# Review of a minibinder against an Aureispira protease

Target, a protease from Aureispira (possibly one domain of it): MRNIILAFCLSSILISCQGNNAATAETNLAIPAPQDIPLNVSLNMTQANYQLGQPITLRFVLKNNTPETVTFCKLNSPANDQHWSNCFEIKDAKGANISFIGKIATSKGPVEDKDLISIEGNGIRLYTIDIRPMYALNQVGTYKIRFIGDQINLLANSLPARLIIK

Starting design, a minibinder of 64 residues: MKLIATIDLKDYIIEAYEYELSMGKTKYKITEITIKDKKTGQYYDRVFILQKGDKYKVFVYEEE

Predicted structure:
């Protein structure tokens, strides 16, 4: 019901924005694919393996592989230090998803200038976080973890990293 | 970020914000449309319009 109302309002706005050339307006600019987003997103595990109960720290790494400044929105990612939430896909050895058990972050309102981060040409941003309190990682085993971008940050998904709990 | 439109309704405020993302040599204009409940201060789902030249993409960010 709420989504239907938003979709209707959105359609009206789109029609207005198309006034000059609606027939040639391509309404489907693809959400930037990984090759269109100049930030490489990768995960760097801080240890080769972790013991049950110990913190599971990893580094969330953003690299600007271009000579030009890139700007991104930090929301819904580890770059939003105090408010990152369920932004990782973690699978066990059988391919089953590991449940998120952390607190779901609530939207604070529209994107603000402080949420926009610039990375200079060839620059790097690195964020170290502990995922132990956020995911149900209470059994030994080998897992695959990757970051999943979303519609607000437009960050690419990372490649999977191996997470070993012994 | 720039506020570019406001619609003040009885129970809601609808606002449109504009900002830019630089992705290498490409710049995208983002318009974010928000709906705020006047009584609770809560935001409903948000709508984003990504625009590059004459092309655009629209998506809805749904709140839980």
């Amino acid at each position: 019901m709420r989504n239907i109302i938003l979709a209707f309002c959105l359609s009206s706005i789109l029609i207005s924005c198309q006034g000059n050339n609606a027939a040639t307006a391509e309404t489907n600019l693809a959400i930037p694919a990984p090759q269109d987003i100049p930030l490489n997103v990768s995960l760097n595990m801080t240890q080769a393996n972790y013991q049950l109960g110990q913190p599971i720290t990893l580094r969330f790494v953003l690299k600007n592989n271009t000579p030009e400044t890139v700007t991104f929105c930090k929301l819904n990612s580890p770059a939003n230090d105090q408010h990152w939430s369920n932004c990782f896909e973690i699978k066990d050895a059988k391919g089953a998803n590991i449940s998120f058990i952390g607190k779901i972050a609530t939207s604070k309102g529209p994107v603000e200038d402080k949420d926009l981060i610039s990375i200079e040409g060839n620059g790097i941003r690195l964020y170290t976080i502990d995922i132990r309190p956020m995911y149900a990682l209470n059994q030994v085993g080998t897992y695959k973890i990757r970051f999943i971008g979303d519609q607000i940050n437009l960050l690419a998904n990372s490649l999977p990293a191996r997470l070993i709990i012994k | 970020m720039k506020l570019i439109a406001t619609i003040d309704l009885k129970d809601y405020i609808i606002e449109a914000y504009e900002y830019e993302l630089s992705m290498g040599k490409t710049k995208y204009k983002i318009t974010e449309i928000t709906i705020k409940d006047k009584k609770t201060g809560q935001y409903y789902d948000r709508v984003f319009i990504l625009q590059k030249g004459d092309k655009y993409k629209v998506f809805v960010y749904e709140e839980e």

In the starting model, the binder's second strand ran alongside target Thr71 and Phe72, held by backbone hydrogen bonding between binder Ser22 and that threonine. Binder Tyr17, Tyr19, Glu32, Thr34, Tyr43 and Arg46 gathered around the target loop from Ser107 to Glu112, with the binder's N-terminus at one end. The fourth and fifth strands covered target Gln151, Ile152 and Leu154 and also met the target's N-terminal region.

All structures and effects on binding described here came from computation, and none was measured in an experiment. Each design was made from, and compared with, the best one up to that point, called the parent.

## The second strand and the surrounding loops

The first design had phenylalanine in place of Tyr19, and it ranked about level with the parent. On the binder's second strand, tyrosine had rested against target Val111 and Leu116, and phenylalanine did the same. Both partners are aliphatic, which suggests that the ring supplied the contact and the hydroxyl added little. Elsewhere, binder Leu21 reached target Leu154 and binder Val58 left target Leu10. The edit was not kept.

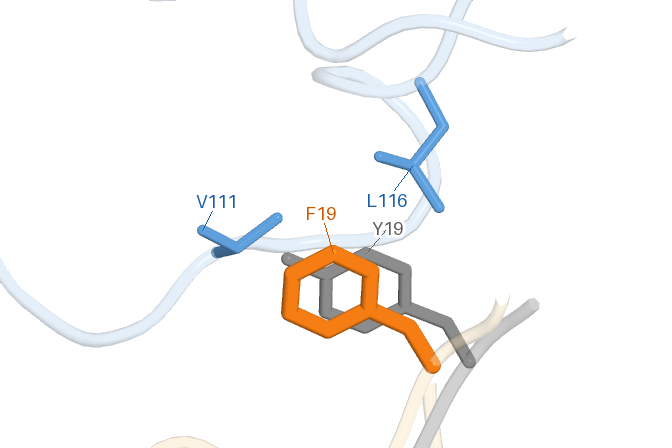
Phenylalanine (orange) in place of binder Tyr19 (gray), with target Val111 and Leu116 in blue. Here and below, any dashes link polar atoms that lie close in one sampled model; the text goes by what most predictions agree on, which may be fewer bonds.

Threonine in place of Leu21 came together with glutamate in place of Phe48, and the predicted effect was negative. Leu21 had lain against target Thr71 and Phe72, and Phe48, on the fourth strand, against target Ile152. The edited binder could not be placed reliably, so its contacts are unknown. A small polar side chain and a charged one would plausibly suit these largely nonpolar partners poorly, but neither edit could be blamed alone. Both were dropped.

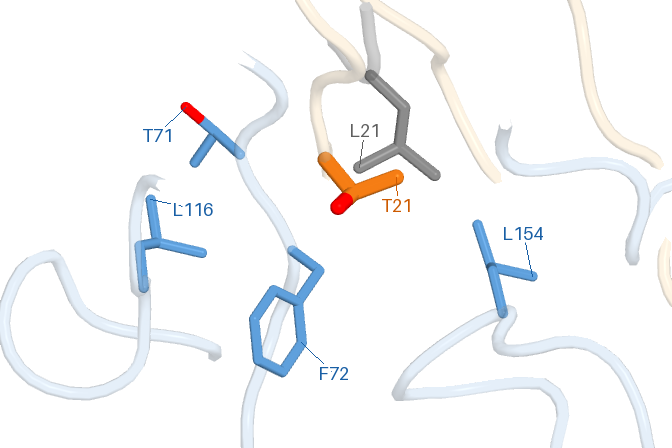
Threonine in place of binder Leu21, with target Thr71, Phe72, Leu116 and Leu154.

With lysine in place of Ser22, predicted binding was essentially unchanged. Lysine preserved the backbone pairing with target Thr71, an interaction that needs no particular side chain. The binder shifted, however: its Phe59 and Tyr61 gained target Leu154 and Asp150, respectively, while its Leu21, Ile33 and Leu50 lost target Phe72, Ile13 and Leu154. These changes may have offset one another, and Ser22 stayed.

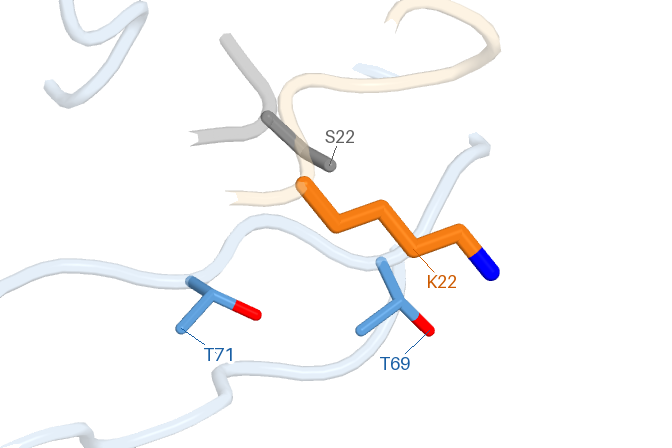
Lysine in place of binder Ser22, with target Thr69 and Thr71.

A design with arginine in place of Met1 and methionine in place of Leu21 scored about the same as the parent. Met1 had touched target Val111 and Glu112 and hydrogen-bonded through its backbone to Asp113, while Leu21 had met target Thr71 and Phe72. The new pose was too uncertain to explain the tie. Flexible, nonpolar methionine may have been a passable substitute for leucine, but neither edit was carried forward.

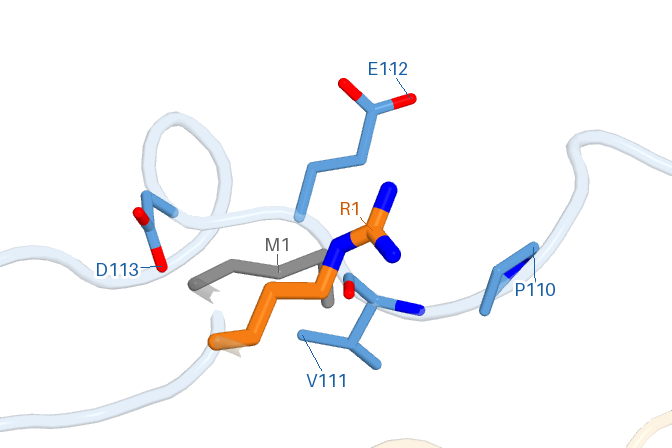
Arginine in place of binder Met1, with target Pro110, Val111, Glu112 and Asp113.

Glycine in place of Lys25, paired with glutamine in place of Arg46, ranked lower. Lys25, in the loop after the second strand, had leaned on target Glu68. Arg46, on the fourth strand, had hydrogen-bonded to target Ser107 and the backbone of Gly109. No dependable pose emerged for the new design. Glycine removes a side chain and loosens a loop, and glutamine lacks arginine's reach, so either could have been responsible. The parent stood.

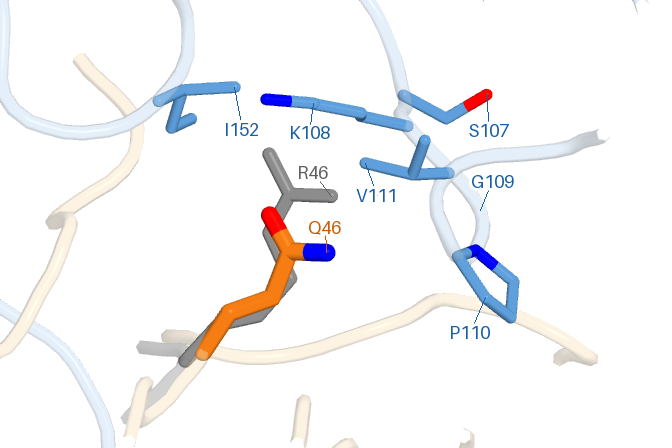
Glutamine in place of binder Arg46, with the target loop from Ser107 to Val111 and target Ile152.

The design with asparagine in place of Gly24 was predicted to bind worse. This loop glycine had only grazed target Pro38, Thr66, Glu68, Thr69 and Val70, and the position of the edited binder was uncertain. The loop may have needed a backbone shape that glycine adopts most easily, or had little room for a side chain. Gly24 was retained.

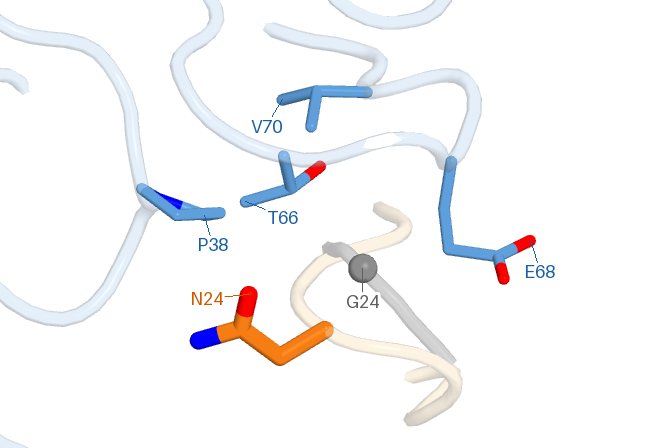
Asparagine in place of binder Gly24, with target Pro38, Thr66, Glu68 and Val70.

## The C-terminal tail and the fourth and fifth strands

Asparagine in place of Glu63 had a positive predicted effect. In the binder's tail, glutamate had lain against target Ser107 and hydrogen-bonded to it, whereas asparagine hardly reached it. Binder Glu64 gained target Ile104 and binder Leu21 gained target Leu154, while binder Met1 lost target Glu112. The hydrogen bond was apparently dispensable, and a shorter, neutral residue may have let the tail settle more favorably. This design became the parent.

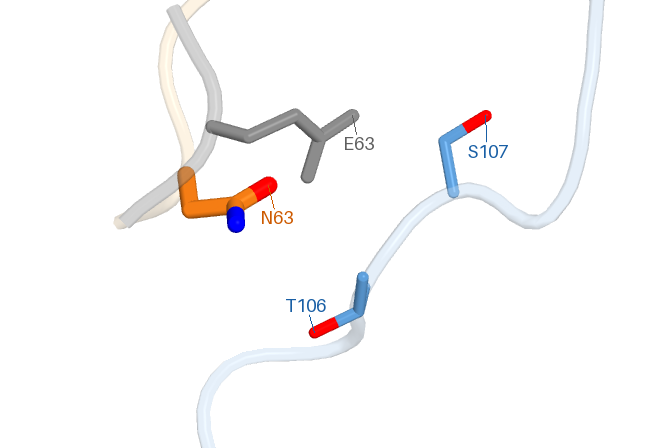
Asparagine in place of binder Glu63, with target Thr106 and Ser107.

Phenylalanine in place of Tyr19 was then combined with lysine in place of Glu62, and the ranking hardly moved. The ring again met target Val111 and Leu116, and binder Glu32 added a contact with that valine. Tail position 62 had no consistent partner with either charge, which may be why the reversal was tolerated. Neither edit was kept.

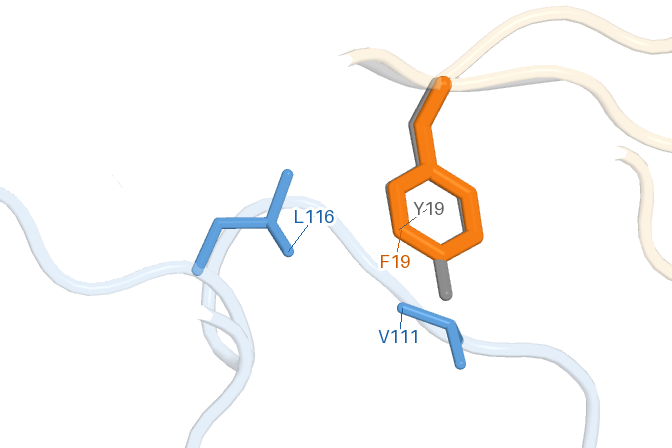
Phenylalanine in place of binder Tyr19, beside target Val111 and Leu116.

With isoleucine in place of Val47 and methionine in place of Leu50, the design scored above the parent. Both positions lie on the fourth strand. Val47 had contacted target Leu6, but isoleucine only brushed target Cys9, while methionine kept leucine's contact with target Leu154. Elsewhere, binder Ser22 added a hydrogen bond to the backbone of target Thr71, binder Met23 reached target Val70, and binder Tyr61 hydrogen-bonded to target Asp150. The gain may therefore have come through adjustments across the interface. Both edits were carried forward.

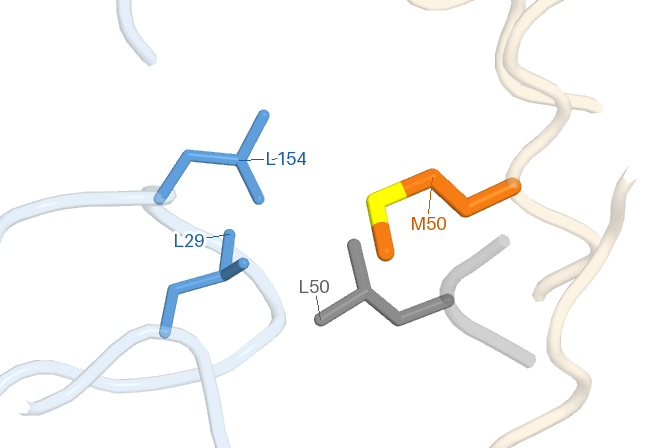
Methionine in place of binder Leu50, with target Leu29 and Leu154.

Putting valine back in place of Ile47 left predicted binding about the same. Valine lay against target Leu6 and Leu10, where isoleucine had merely skimmed Cys9, so closer contact with this region brought no evident reward. Because this design still held Met50, it pointed to the edit at position 50 as the likelier source of the preceding gain. The parent kept Ile47.

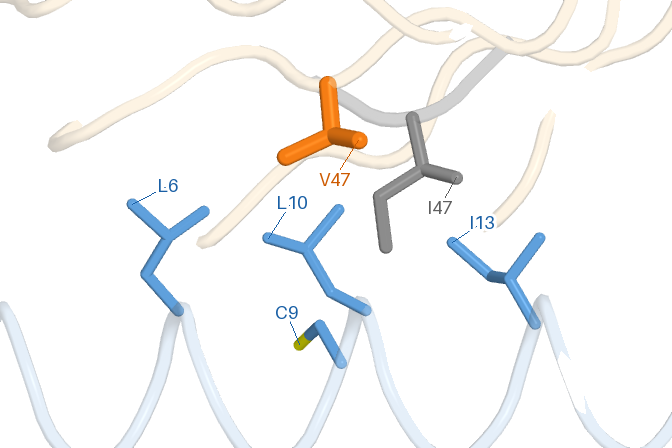
Valine in place of binder Ile47, with target Leu6, Cys9, Leu10 and Ile13.

Serine in place of Lys57 made predicted binding stronger. The lysine, on the fifth strand, had made only glancing contact with target Asn28 and Gln151, and serine found no lasting partner. Further along that strand, binder Tyr61 gave up its hydrogen bond to target Asp150, instead resting against target Asn76 and hydrogen-bonding to it. Removing a long, charged side chain that did little at the interface may have helped the strand settle, although the local contacts did not explain the gain. Ser57 joined the parent.

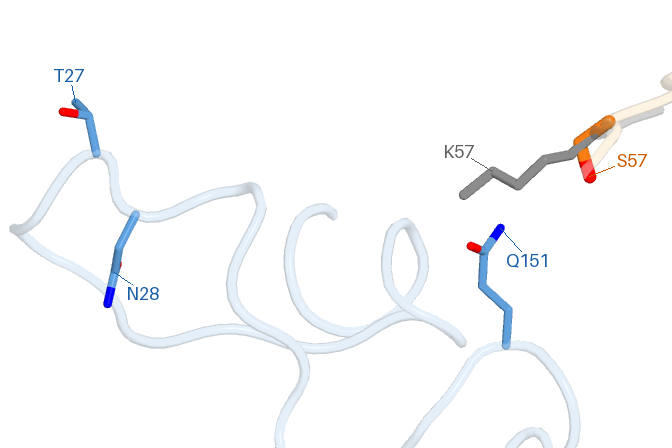
Serine in place of binder Lys57, with target Thr27, Asn28 and Gln151.

## The chain ends and the region around the fourth strand

The next design carried proline in place of Met1 and arginine in place of Lys52, and it ranked higher. Met1 had touched target Val111 and hydrogen-bonded through its backbone to Asp113. Proline lost that bond but lay against target Val111, Glu112 and Asp113. On the fourth strand, Lys52 had lacked a regular partner, and arginine came just within reach of target Pro32. A compact ring fitting the end of the target loop is a plausible explanation, though this design did not separate the edits. Both were kept.

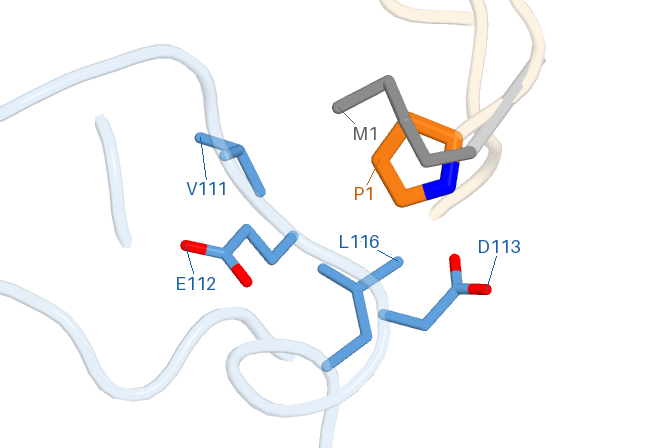
Proline in place of binder Met1, with the old binder laid onto the new pose beside target Val111, Glu112, Asp113 and Leu116.

Serine in place of Asn63 had a neutral predicted effect. Asparagine had been in faint contact with target Thr106 and Ser107, and serine was similarly marginal against target Arg2. Neither short polar residue appeared to anchor the tail, and Asn63 remained.

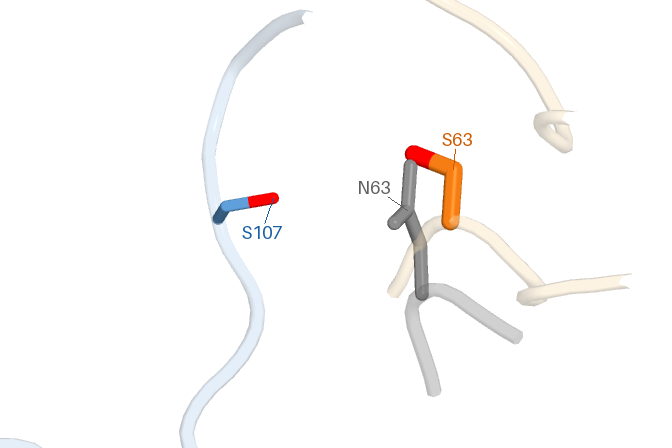
Serine in place of binder Asn63, with target Ser107.

With glutamine in place of Asp45, the design scored below the parent. This loop aspartate had formed a salt bridge with target Arg2 in the starting model, but had no stable target contact in the parent. Glutamine lightly touched target Asn3 and Leu6, and the binder's pose moved. Aspartate may have helped through its charge or by shaping the loop next to binder Arg46; the contacts left the cause open. The edit was discarded.

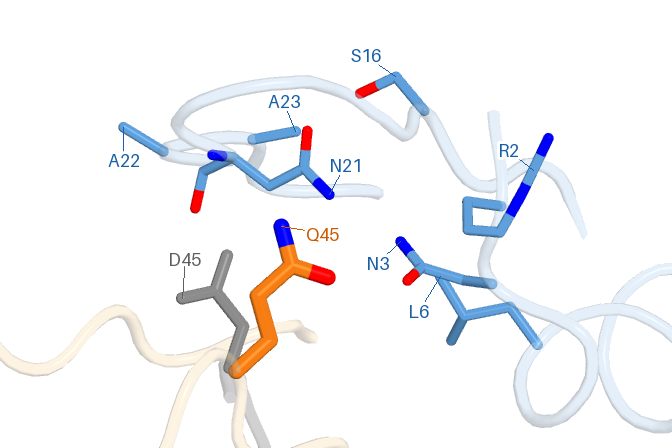
Glutamine in place of binder Asp45, with target residues including Arg2, Asn3 and Leu6.

Glutamate in place of Met50 ranked on a par with the parent. Methionine had rested on target Leu154, while glutamate only skirted that residue and target Gln151. Tolerance of a charge suggests that position 50 was partly exposed, and it argues against attributing the earlier gain simply to better hydrophobic contact from methionine. Met50 stayed.

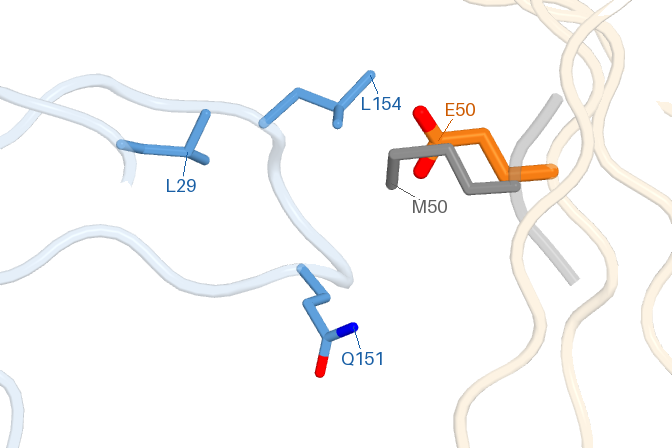
Glutamate in place of binder Met50, with target Leu29, Gln151 and Leu154.

Lysine in place of Pro1 made predicted binding far weaker. Proline had lain along target Val111, Glu112 and Asp113. Lysine kept close contact only with Val111, although it hydrogen-bonded to that residue's backbone and, through its own backbone, to Asp113. Binder Met23 lost target Leu39, and new contacts, including a salt bridge from binder Asp45 to target Arg2, did not compensate.

Since Arg52 was present in both designs, position 1 mattered in its own right. Arginine there had earlier tied with methionine, albeit alongside another edit, so losing proline's shape and rigidity is a likelier cause than positive charge alone. Pro1 was retained.

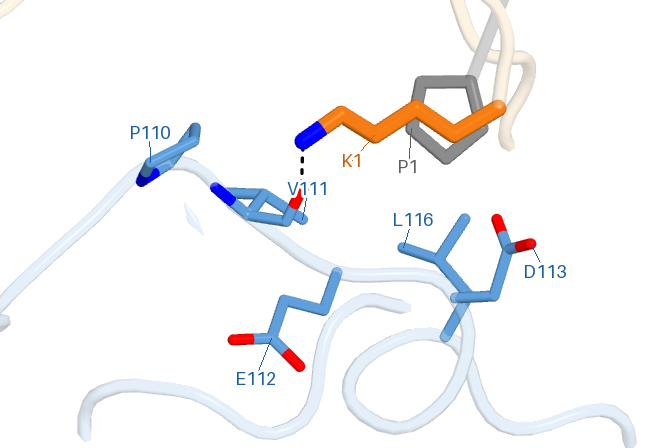
Lysine in place of binder Pro1, with target Pro110, Val111, Glu112, Asp113 and Leu116.

## The patch around target Phe72 and Leu154

Phenylalanine in place of Leu21 scored far below the parent. Leucine had spanned target Thr71, Phe72 and Leu154, and the ring exchanged Thr71 for Cys73. Next door, binder Ser22 lost its side-chain hydrogen bonds to the backbone of target Thr69 and Thr71, and binder Met23 lost target Leu39. The bulkier residue probably disturbed the seating of the second strand. Gains elsewhere, such as binder Tyr44 against target Arg2 and binder Ile47 against target Leu10, did not make up for it, and the edit was dropped.

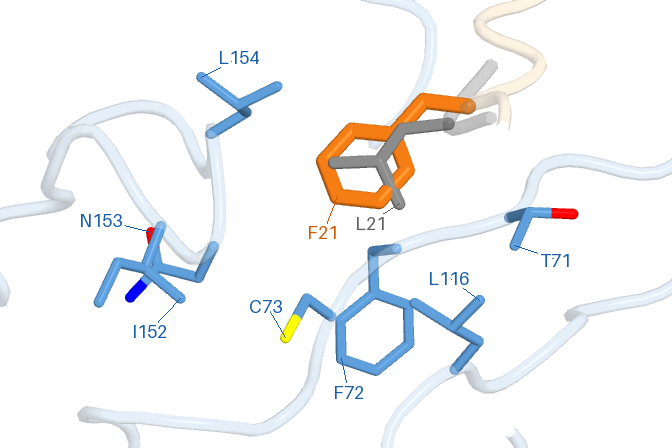
Phenylalanine in place of binder Leu21, with target residues including Thr71, Phe72, Cys73 and Leu154.

For valine in place of Leu21, the predicted effect was strongly negative. The shorter side chain lost target Phe72 and scarcely reached Thr71 and Leu154. Binder Met23 also lost target Leu39 and Phe72, and binder Tyr28 lost target Leu154, as though the whole nonpolar cluster had loosened.

Leu21 stayed, and its variants together suggested a requirement for size and shape. Valine and threonine are short and branch near the backbone, while phenylalanine is broad and rigid. Methionine, closest to leucine in size, was the only replacement found in a design that held its rank, although both it and threonine were tested with a second edit.

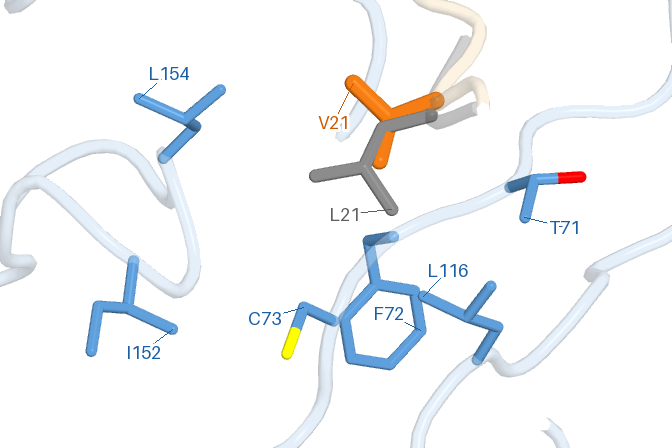
Valine in place of binder Leu21, with target residues including Thr71, Phe72 and Leu154.

## The interface as a whole

The best design overall was the one that introduced Pro1 and Arg52: PKLIATIDLKDYIIEAYEYELSMGKTKYKITEITIKDKKTGQYYDRIFIMQRGDKYSVFVYENE

It differed from the start by Pro1, Ile47, Met50, Arg52, Ser57 and Asn63. It ranked far higher than the starting design, and its interface was predicted with confidence.

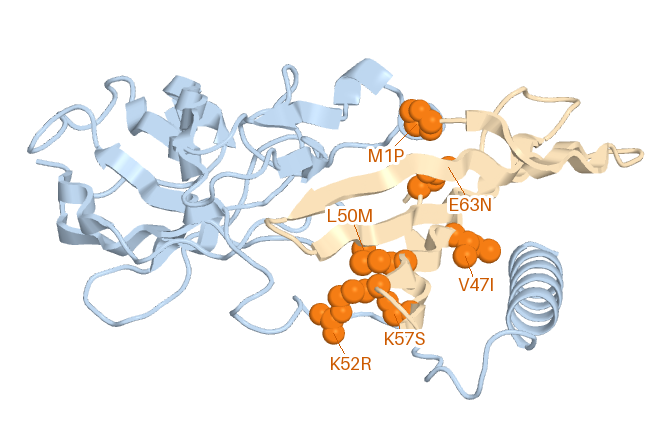
The whole final complex, with the target in pale blue, the binder in pale orange and the side chains that differ from the start as orange spheres.

The predictions favor a medium-sized nonpolar side chain, preferably leucine, at binder position 21, against target Thr71, Phe72 and Leu154. In the best model, binder Met23 and Tyr28 extended this cluster, and binder Ser22 hydrogen-bonded to the backbone of target Thr69 and Thr71, although lysine had been tolerated at 22 early on. Glycine is favored at binder position 24.

At the target loop around Pro110 and Val111, the predictions favor proline at binder position 1 and accept either tyrosine or phenylalanine at 19. Binder Tyr17, Glu32, Thr34 and Tyr43 also lined this loop, and binder Phe59 and Tyr61 covered target Ile152, but none of these was varied. A long hydrogen-bond donor at binder position 46 and an aromatic residue at 48 appear worth keeping, on the limited evidence of paired edits.

Around the binder's margins, the predictions favor short, neutral polar residues at 57 and 63 and aspartate at 45, with more latitude at 47, 50 and 62. They count most heavily against valine or phenylalanine at 21 and lysine at 1, and extra contact with the target's N-terminal region did not make up for a poorer fit at either position.